IscA, an Fe-S cluster assembly iron-binding protein from Desulfovibrionales, poses a mixed chemical problem. The site combines nonpolar side chains with charged groups and exposed backbone, so a binder has to cover the greasy parts without stranding polar atoms away from water.

Target: MLKITNEAKEVLDQHFEGKDKEPIRIYIASACSGSRLALGLDAAKEGDETITLEGYDFVLDKDLLDQAKPMEINLTPMGIEVSSSLVFEAPSDGGSCCGSCGSCG

Starting design, a helical minibinder of 93 residues: SVLRAIARELERFARENPNANLEDLFRAFRRLRRRYLGRASRRERRIIEKLYRNALVHLRMWRAFARRGERRARDFYLFFLASLLVILRRMAN

Predicted structure:
Amino acid sequence: MLKITNEAKEVLDQHFEGKDKEPIRIYIASACSGSRLALGLDAAKEGDETITLEGYDFVLDKDLLDQAKPMEINLTPMGIEVSSSLVFEAPSDGGSCCGSCGSCG
Amino acid sequence: SVLRAIARELERFARENPNANLEDLFRAFRRLRRRYLGRASRRERRIIEKLYRNALVHLRMWRAFARRGERRARDFYLFFLASLLVILRRMAN
Repeated sequence: MLKITNEAKEVLDQHFEGKDKEPIRIYIASACSGSRLALGLDAAKEGDETITLEGYDFVLDKDLLDQAKPMEINLTPMGIEVSSSLVFEAPSDGGSCCGSCGSCG
Repeated sequence: SVLRAIARELERFARENPNANLEDLFRAFRRLRRRYLGRASRRERRIIEKLYRNALVHLRMWRAFARRGERRARDFYLFFLASLLVILRRMAN
């Protein structure tokens, strides 16, 4: 299941202030420091699940939803974070390796 | 409060610079930090410094997305900007 805190909802309200709402995609963002769930703007595609929560449409791959539920969208000092049951392999301690990972993308 | 003043300045920045990226935002925030840090309370200073460090982390991530030409780089910037404004407003209360 997907939940959103009041703080995180306020960020979405701020983002969409004065404009039409767009579907919000939950996706796996990969970086040298590891993988995590992130939010973006994207239209629903075939094979997506759509969850309406607090007046916003969240879209994500059906397989991702099945693997990641329950999920919670939170606001932290790092910004919006999506917590989930998904376990991502932890990288070694070393956030400076993004240069070598750039050729992979 | 100092946090509310910074939030207002960042809102103005966003309105005046609709095509800004995270490098532009980081520079604006760095300037505001320099301008307001000396006027900030101990609590406000802690918040500003934490947000500044987080902005640096986000700048690094944004550069990785932008290098790859990812559409997500724009979304990443916009959500971070919105997050920063919300955090500043909530902490200013």

All structures and binding effects here come from computation rather than measurement. Each variant is compared with the template, meaning the best design so far, and replacements are always in the binder.

## Variant 1: positions 60 and 90

Our model suggests that p.Arg60Pro + p.Arg90Met severely hinders recognition of the target. No reliable pose emerges. Arg60 has no lasting target contact, but proline could disrupt helix 3, while methionine in helix 4 cannot keep Arg90's salt bridge to target Glu10. Either could be responsible.

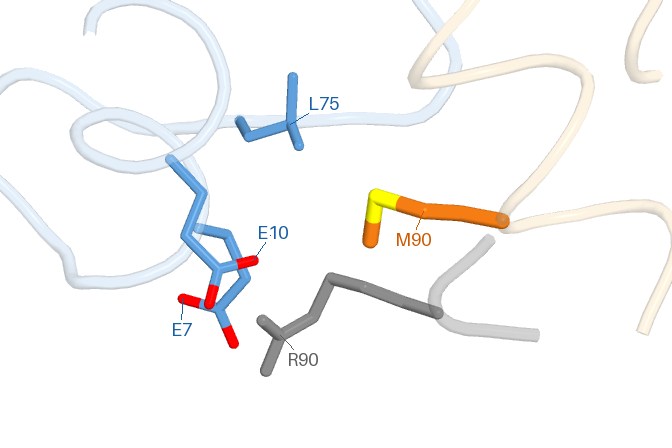
Replacement p.Arg90Met with target Glu7, Glu10 and Leu75; close-ups show the old side chain gray, the new one orange and target residues blue. The close-ups each come from a single predicted structure, whose polar contacts are dashed; a bond that most other predictions lack is treated as absent in the text.

## Variant 2: position 50

With p.Lys50Glu, predicted binding goes up sharply. Lys50 in helix 3 only grazes target Pro77, whereas glutamate rests against it. Binder Ser83 also gains contact with target Gly79 and a hydrogen bond to the backbone of target Ile80, so the charge reversal may help seat this loop. This becomes the template.

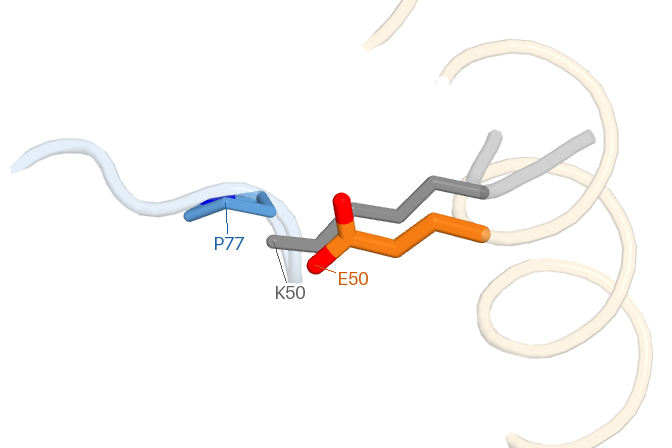
Replacement p.Lys50Glu with target Pro77.

## Variant 3: positions 58 and 87

The computed binding call for p.His58Asn + p.Ile87Leu is a gain. Asn58 keeps histidine's hydrogen bond to the backbone of target Met78, with less packing. Leu87 retains target Leu75 and Pro77 and adds Thr76, perhaps because its branching suits the loop. Neither can be credited alone, and both carry forward.

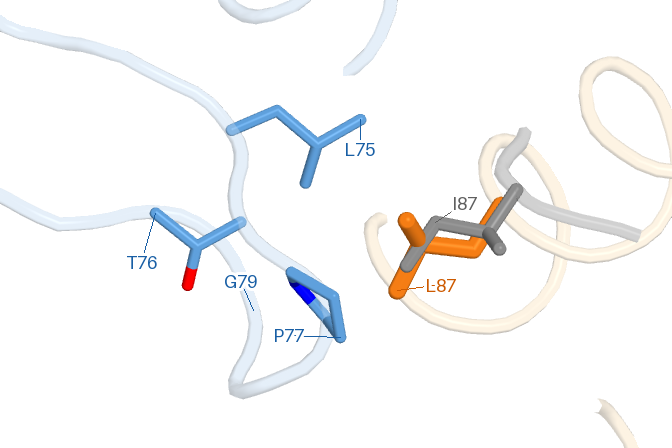
Replacement p.Ile87Leu with target Leu75, Thr76, Pro77 and Gly79.

## Variant 4: positions 50 and 64

All told, the p.Glu50Asp + p.Ala64Gly variant is predicted to bind about as well as the template, which stays. The shorter aspartate hardly reaches target Pro77, and position 64 has no persistent contact either way. Glutamate's earlier benefit may therefore owe more to charge, or to removing lysine, than to packing.

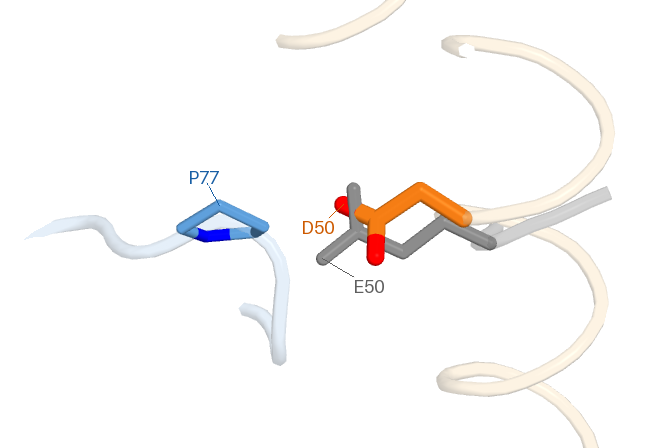
Replacement p.Glu50Asp with target Pro77.

## Variant 5: positions 78 and 83

Modelling suggests that p.Leu78Lys + p.Ser83Leu greatly hinders recognition. The binder cannot be placed with confidence. In the template, Leu78 lies against target His15 and Ser83 sits close to target Gly79 and Ile80. Lysine puts charge into a packing contact, while leucine removes a hydroxyl and may crowd the target backbone.

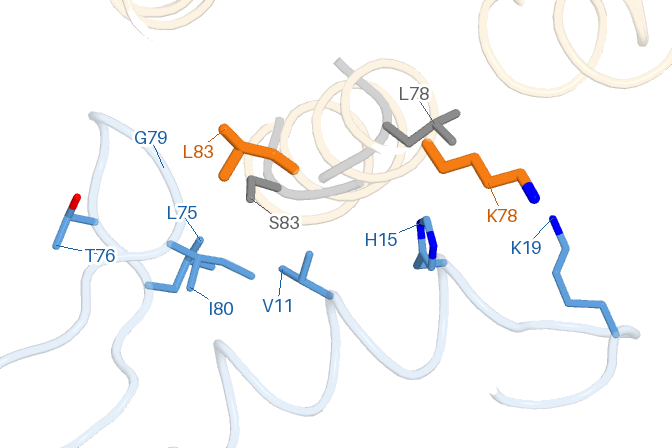
Replacements p.Leu78Lys + p.Ser83Leu with target residues including His15, Gly79 and Ile80.

## Variant 6: positions 54 and 72

What happens to predicted binding with p.Asn54Gly + p.Arg72Ala is that it goes down. Glycine loses Asn54's hydrogen bond to the backbone of target Pro77 and most contact with Pro77 and Met78. Alanine loses Arg72's salt bridge to target Asp42 and most contact with target Tyr27. This pair alone cannot separate the two effects.

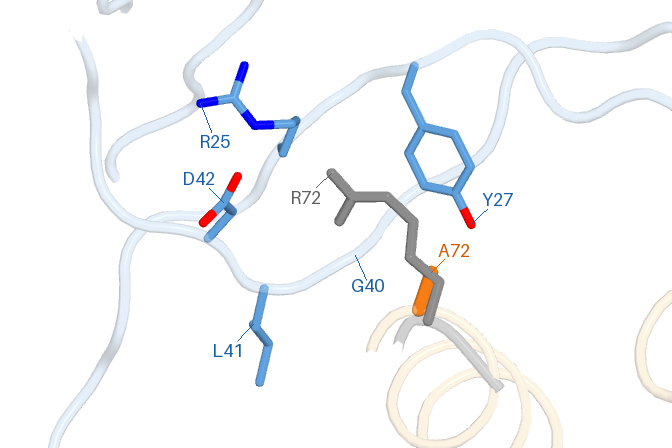
Replacement p.Arg72Ala with target residues including Arg25, Tyr27 and Asp42.

## Variant 7: positions 58 and 91

The modelled binding call for p.Asn58Met + p.Met91Trp is a loss. Methionine cannot supply Asn58's hydrogen bond to the backbone of target Met78. Trp91 meets target Pro77 more fully than Met91, but binder Glu50 leaves that proline and binder Asp75 loses hold of target Leu41. New contacts elsewhere apparently fail to compensate.

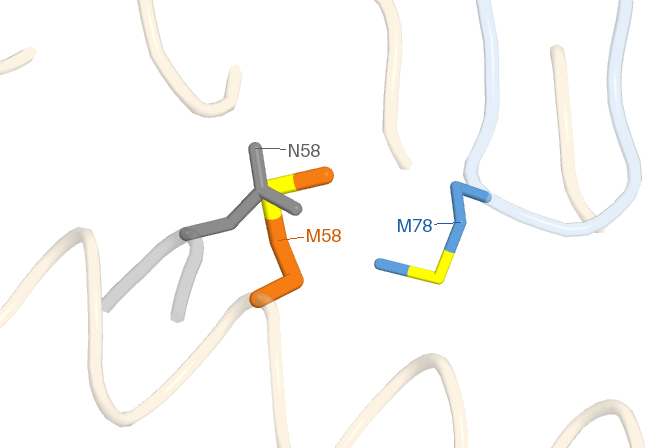
Replacement p.Asn58Met with target Met78.

## Variant 8: position 72

Overall, p.Arg72Ala alone is expected to bind much like the template, which is retained. Losing contact with target Tyr27 and Asp42 may be offset by relieving repulsion from target Arg25. This implicates Gly54 in variant 6, plausibly through lost loop contacts or a more flexible helix.

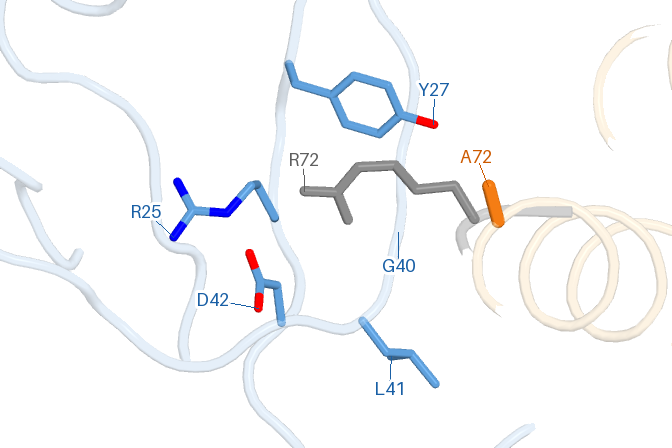
Replacement p.Arg72Ala with target Arg25, Tyr27, Gly40, Leu41 and Asp42.

## Variant 9: positions 51 and 83

Our model suggests that p.Leu51Ser + p.Ser83Tyr strongly impairs recognition. There is no dependable pose to inspect. Serine offers less nonpolar surface where Leu51 meets target Pro77, and tyrosine may not fit beside target Gly79 and Ile80. Both bulky replacements of Ser83 fare badly, though neither is tested alone.

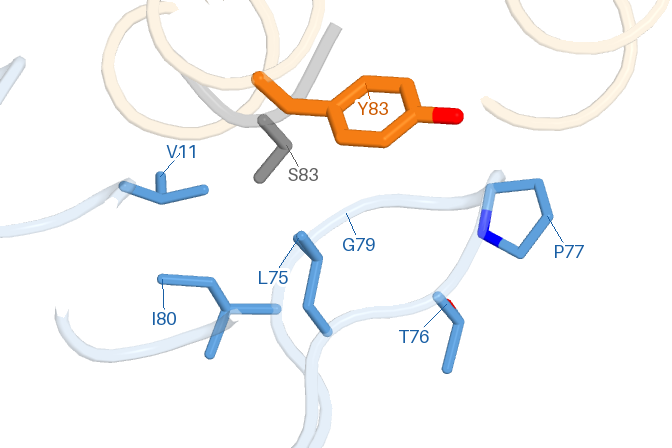
Replacement p.Ser83Tyr with target residues including Val11, Gly79 and Ile80.

## Variant 10: positions 65 and 82

With p.Phe65Met + p.Ala82Thr, computed binding goes up. Flexible Met65 settles against target Tyr27, which phenylalanine only brushes. Thr82 keeps alanine's contacts with target Gln14 and His15 and also reaches Val11. Binder Asn58 gains a hydrogen bond to target Arg36, and binder Met61 meets target Ala29 and Ser30. The pair seems to improve the fit, and both enter the template.

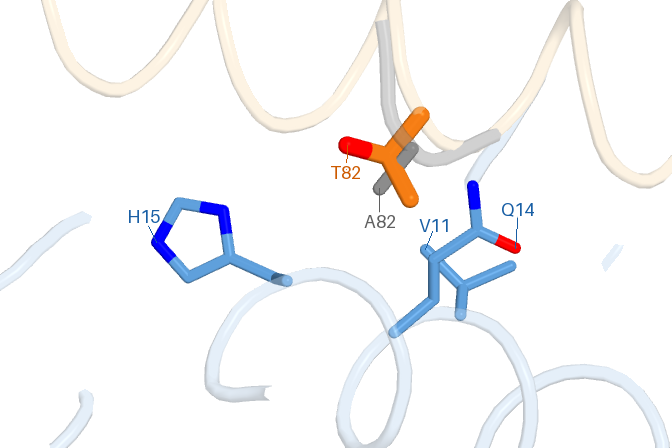
Replacement p.Ala82Thr with target Val11, Gln14 and His15.

## Variant 11: positions 57 and 58

The predicted binding call for p.Val57Leu + p.Asn58Ser is a large loss. Leu57 contacts target Met78 as valine does, but Ser58 loses the hydrogen bonds to target Arg36 and the Met78 backbone. Serine is probably too short to bridge them, although leucine's added bulk may also matter.

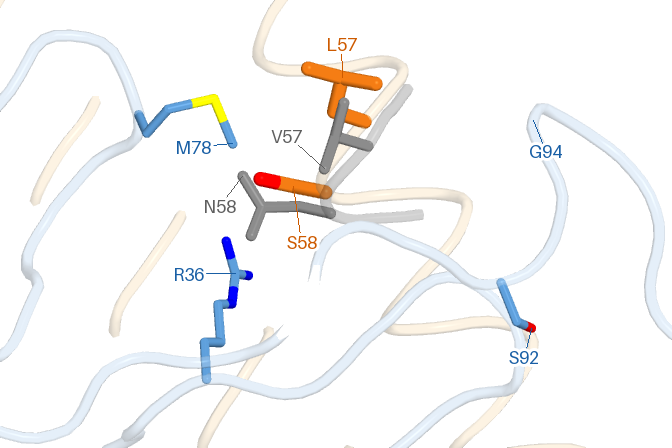
Replacements p.Val57Leu + p.Asn58Ser with target residues including Arg36 and Met78.

## Variant 12: positions 89 and 90

All told, the p.Arg89Pro + p.Arg90Pro variant is predicted to bind far more weakly. No convincing complex results. Prolines cannot reproduce Arg89's hydrogen bond to target Gln14 or Arg90's salt bridges to target Glu7 and Glu10. Lacking backbone NH groups, they probably also unravel the end of helix 4.

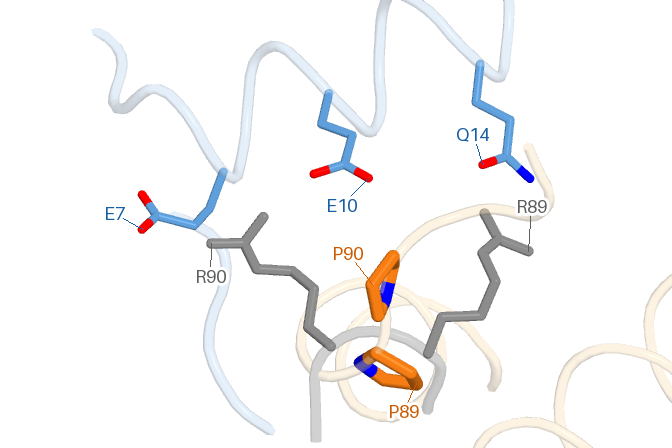
Replacements p.Arg89Pro + p.Arg90Pro laid onto the template's pose, with target Glu7, Glu10 and Gln14.

## Variant 13: position 76

The model suggests that p.Phe76Val severely hinders recognition. Phe76 in helix 4 lies against target strand residues Arg36 and Ala38, while valine merely skims target Tyr27. Binder Asn58 also loses its hydrogen bond to target Arg36, and binder Met61 changes partners. The ring likely both fills space and positions that arginine.

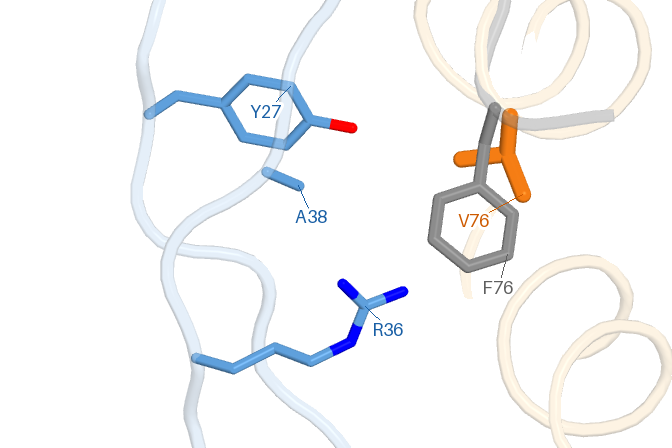
Replacement p.Phe76Val with target Tyr27, Arg36 and Ala38.

## Variant 14: positions 61 and 79

With p.Met61Gln + p.Phe79Met, modelled binding goes down steeply. Phe79 spans the target's helix (Leu12, His15) and strand (Leu39, Gly40, Leu41), but methionine keeps only the helix side. Gln61 trades some packing for a hydrogen bond to the backbone of target Ser30. Losing the broad ring is a plausible cause, though it is not isolated.

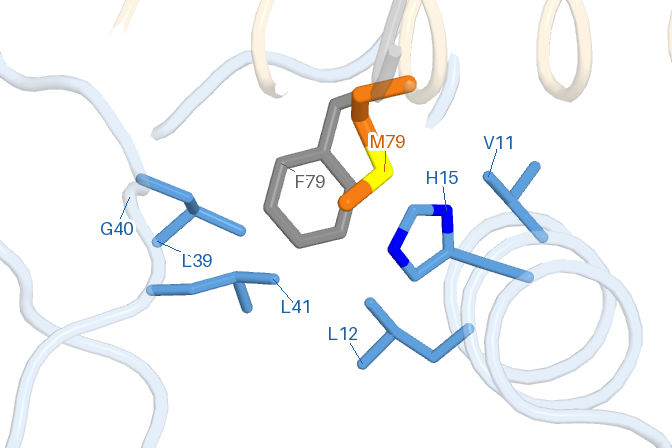
Replacement p.Phe79Met with target residues including Leu12, His15, Leu39 and Leu41.

## Variant 15: position 89

The computed binding call for p.Arg89Tyr is essentially no change, so the template stays. Tyrosine gives up the hydrogen bond to target Gln14 and finds no lasting partner. That bond may be worth little, or a salt bridge gained between binder Arg71 and target Asp42 may compensate.

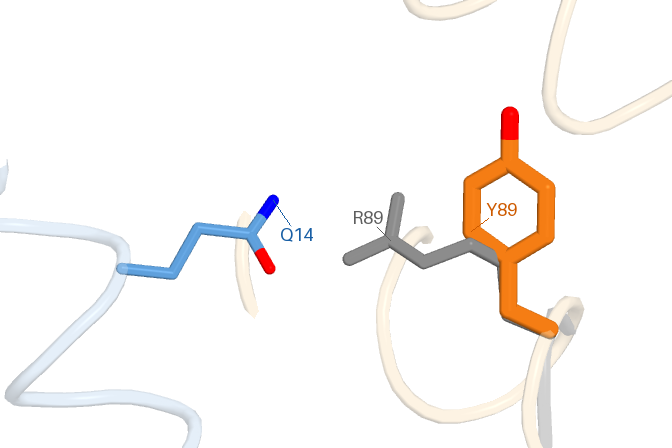
Replacement p.Arg89Tyr with target Gln14.

## Variant 16: positions 54 and 86

Overall, the p.Asn54Met + p.Val86Leu variant is expected to bind much more weakly. Its placement is too uncertain to assign contacts. Methionine cannot donate Asn54's hydrogen bond to the backbone of target Pro77, and leucine may overfill the space Val86 occupies among target Glu10, Val11 and Leu75.

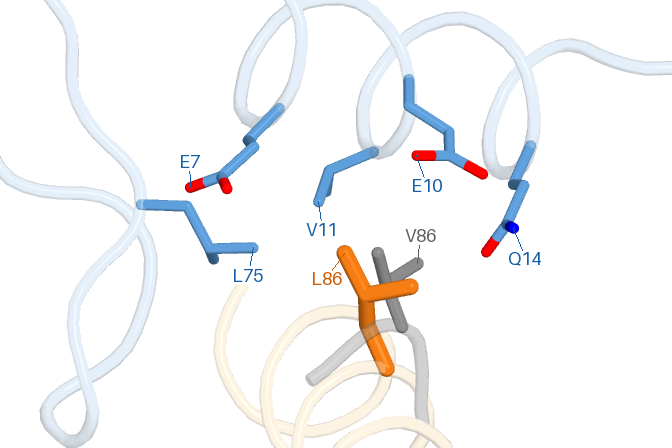
Replacement p.Val86Leu with target residues including Glu10, Val11 and Leu75.

## What this target wants

The best design is variant 10, carrying p.Lys50Glu + p.His58Asn + p.Phe65Met + p.Ala82Thr + p.Ile87Leu. Its interface is confidently modelled, and its predicted binding is far better than the starting design's.

Final sequence: SVLRAIARELERFARENPNANLEDLFRAFRRLRRRYLGRASRRERRIIEELYRNALVNLRMWRAMARRGERRARDFYLFFLTSLLVLLRRMAN

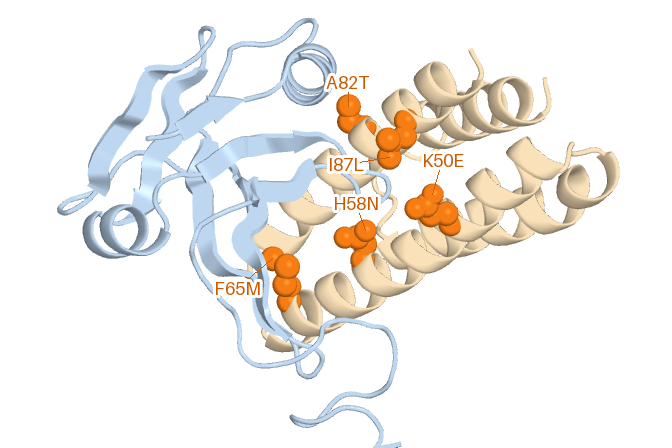
The final complex, with the target pale blue, the binder pale orange and side chains that differ from the start as orange spheres.

On binder helix 4, the predictions favor phenylalanines at 76 and 79 against the target's strands, with the cleanest evidence for 76. Around them they favor modest side chains (Thr82, Ser83 and Val86), leucines at 78 and 87, and Arg90 facing the target's glutamates.

On helix 3, they favor an acidic residue at 50, asparagines at 54 and 58 to hydrogen-bond the backbone of target Pro77 and Met78, and methionines at 61 and 65 for packing. Most of these preferences rest on paired replacements and remain tentative. Binder positions 72 and 89 each tolerate losing arginine.

The predictions argue against prolines in these helices, extra bulk at 83 or 86, smaller substitutes for the two central rings, and side chains at 54 or 58 that cannot hydrogen-bond the target loop's backbone.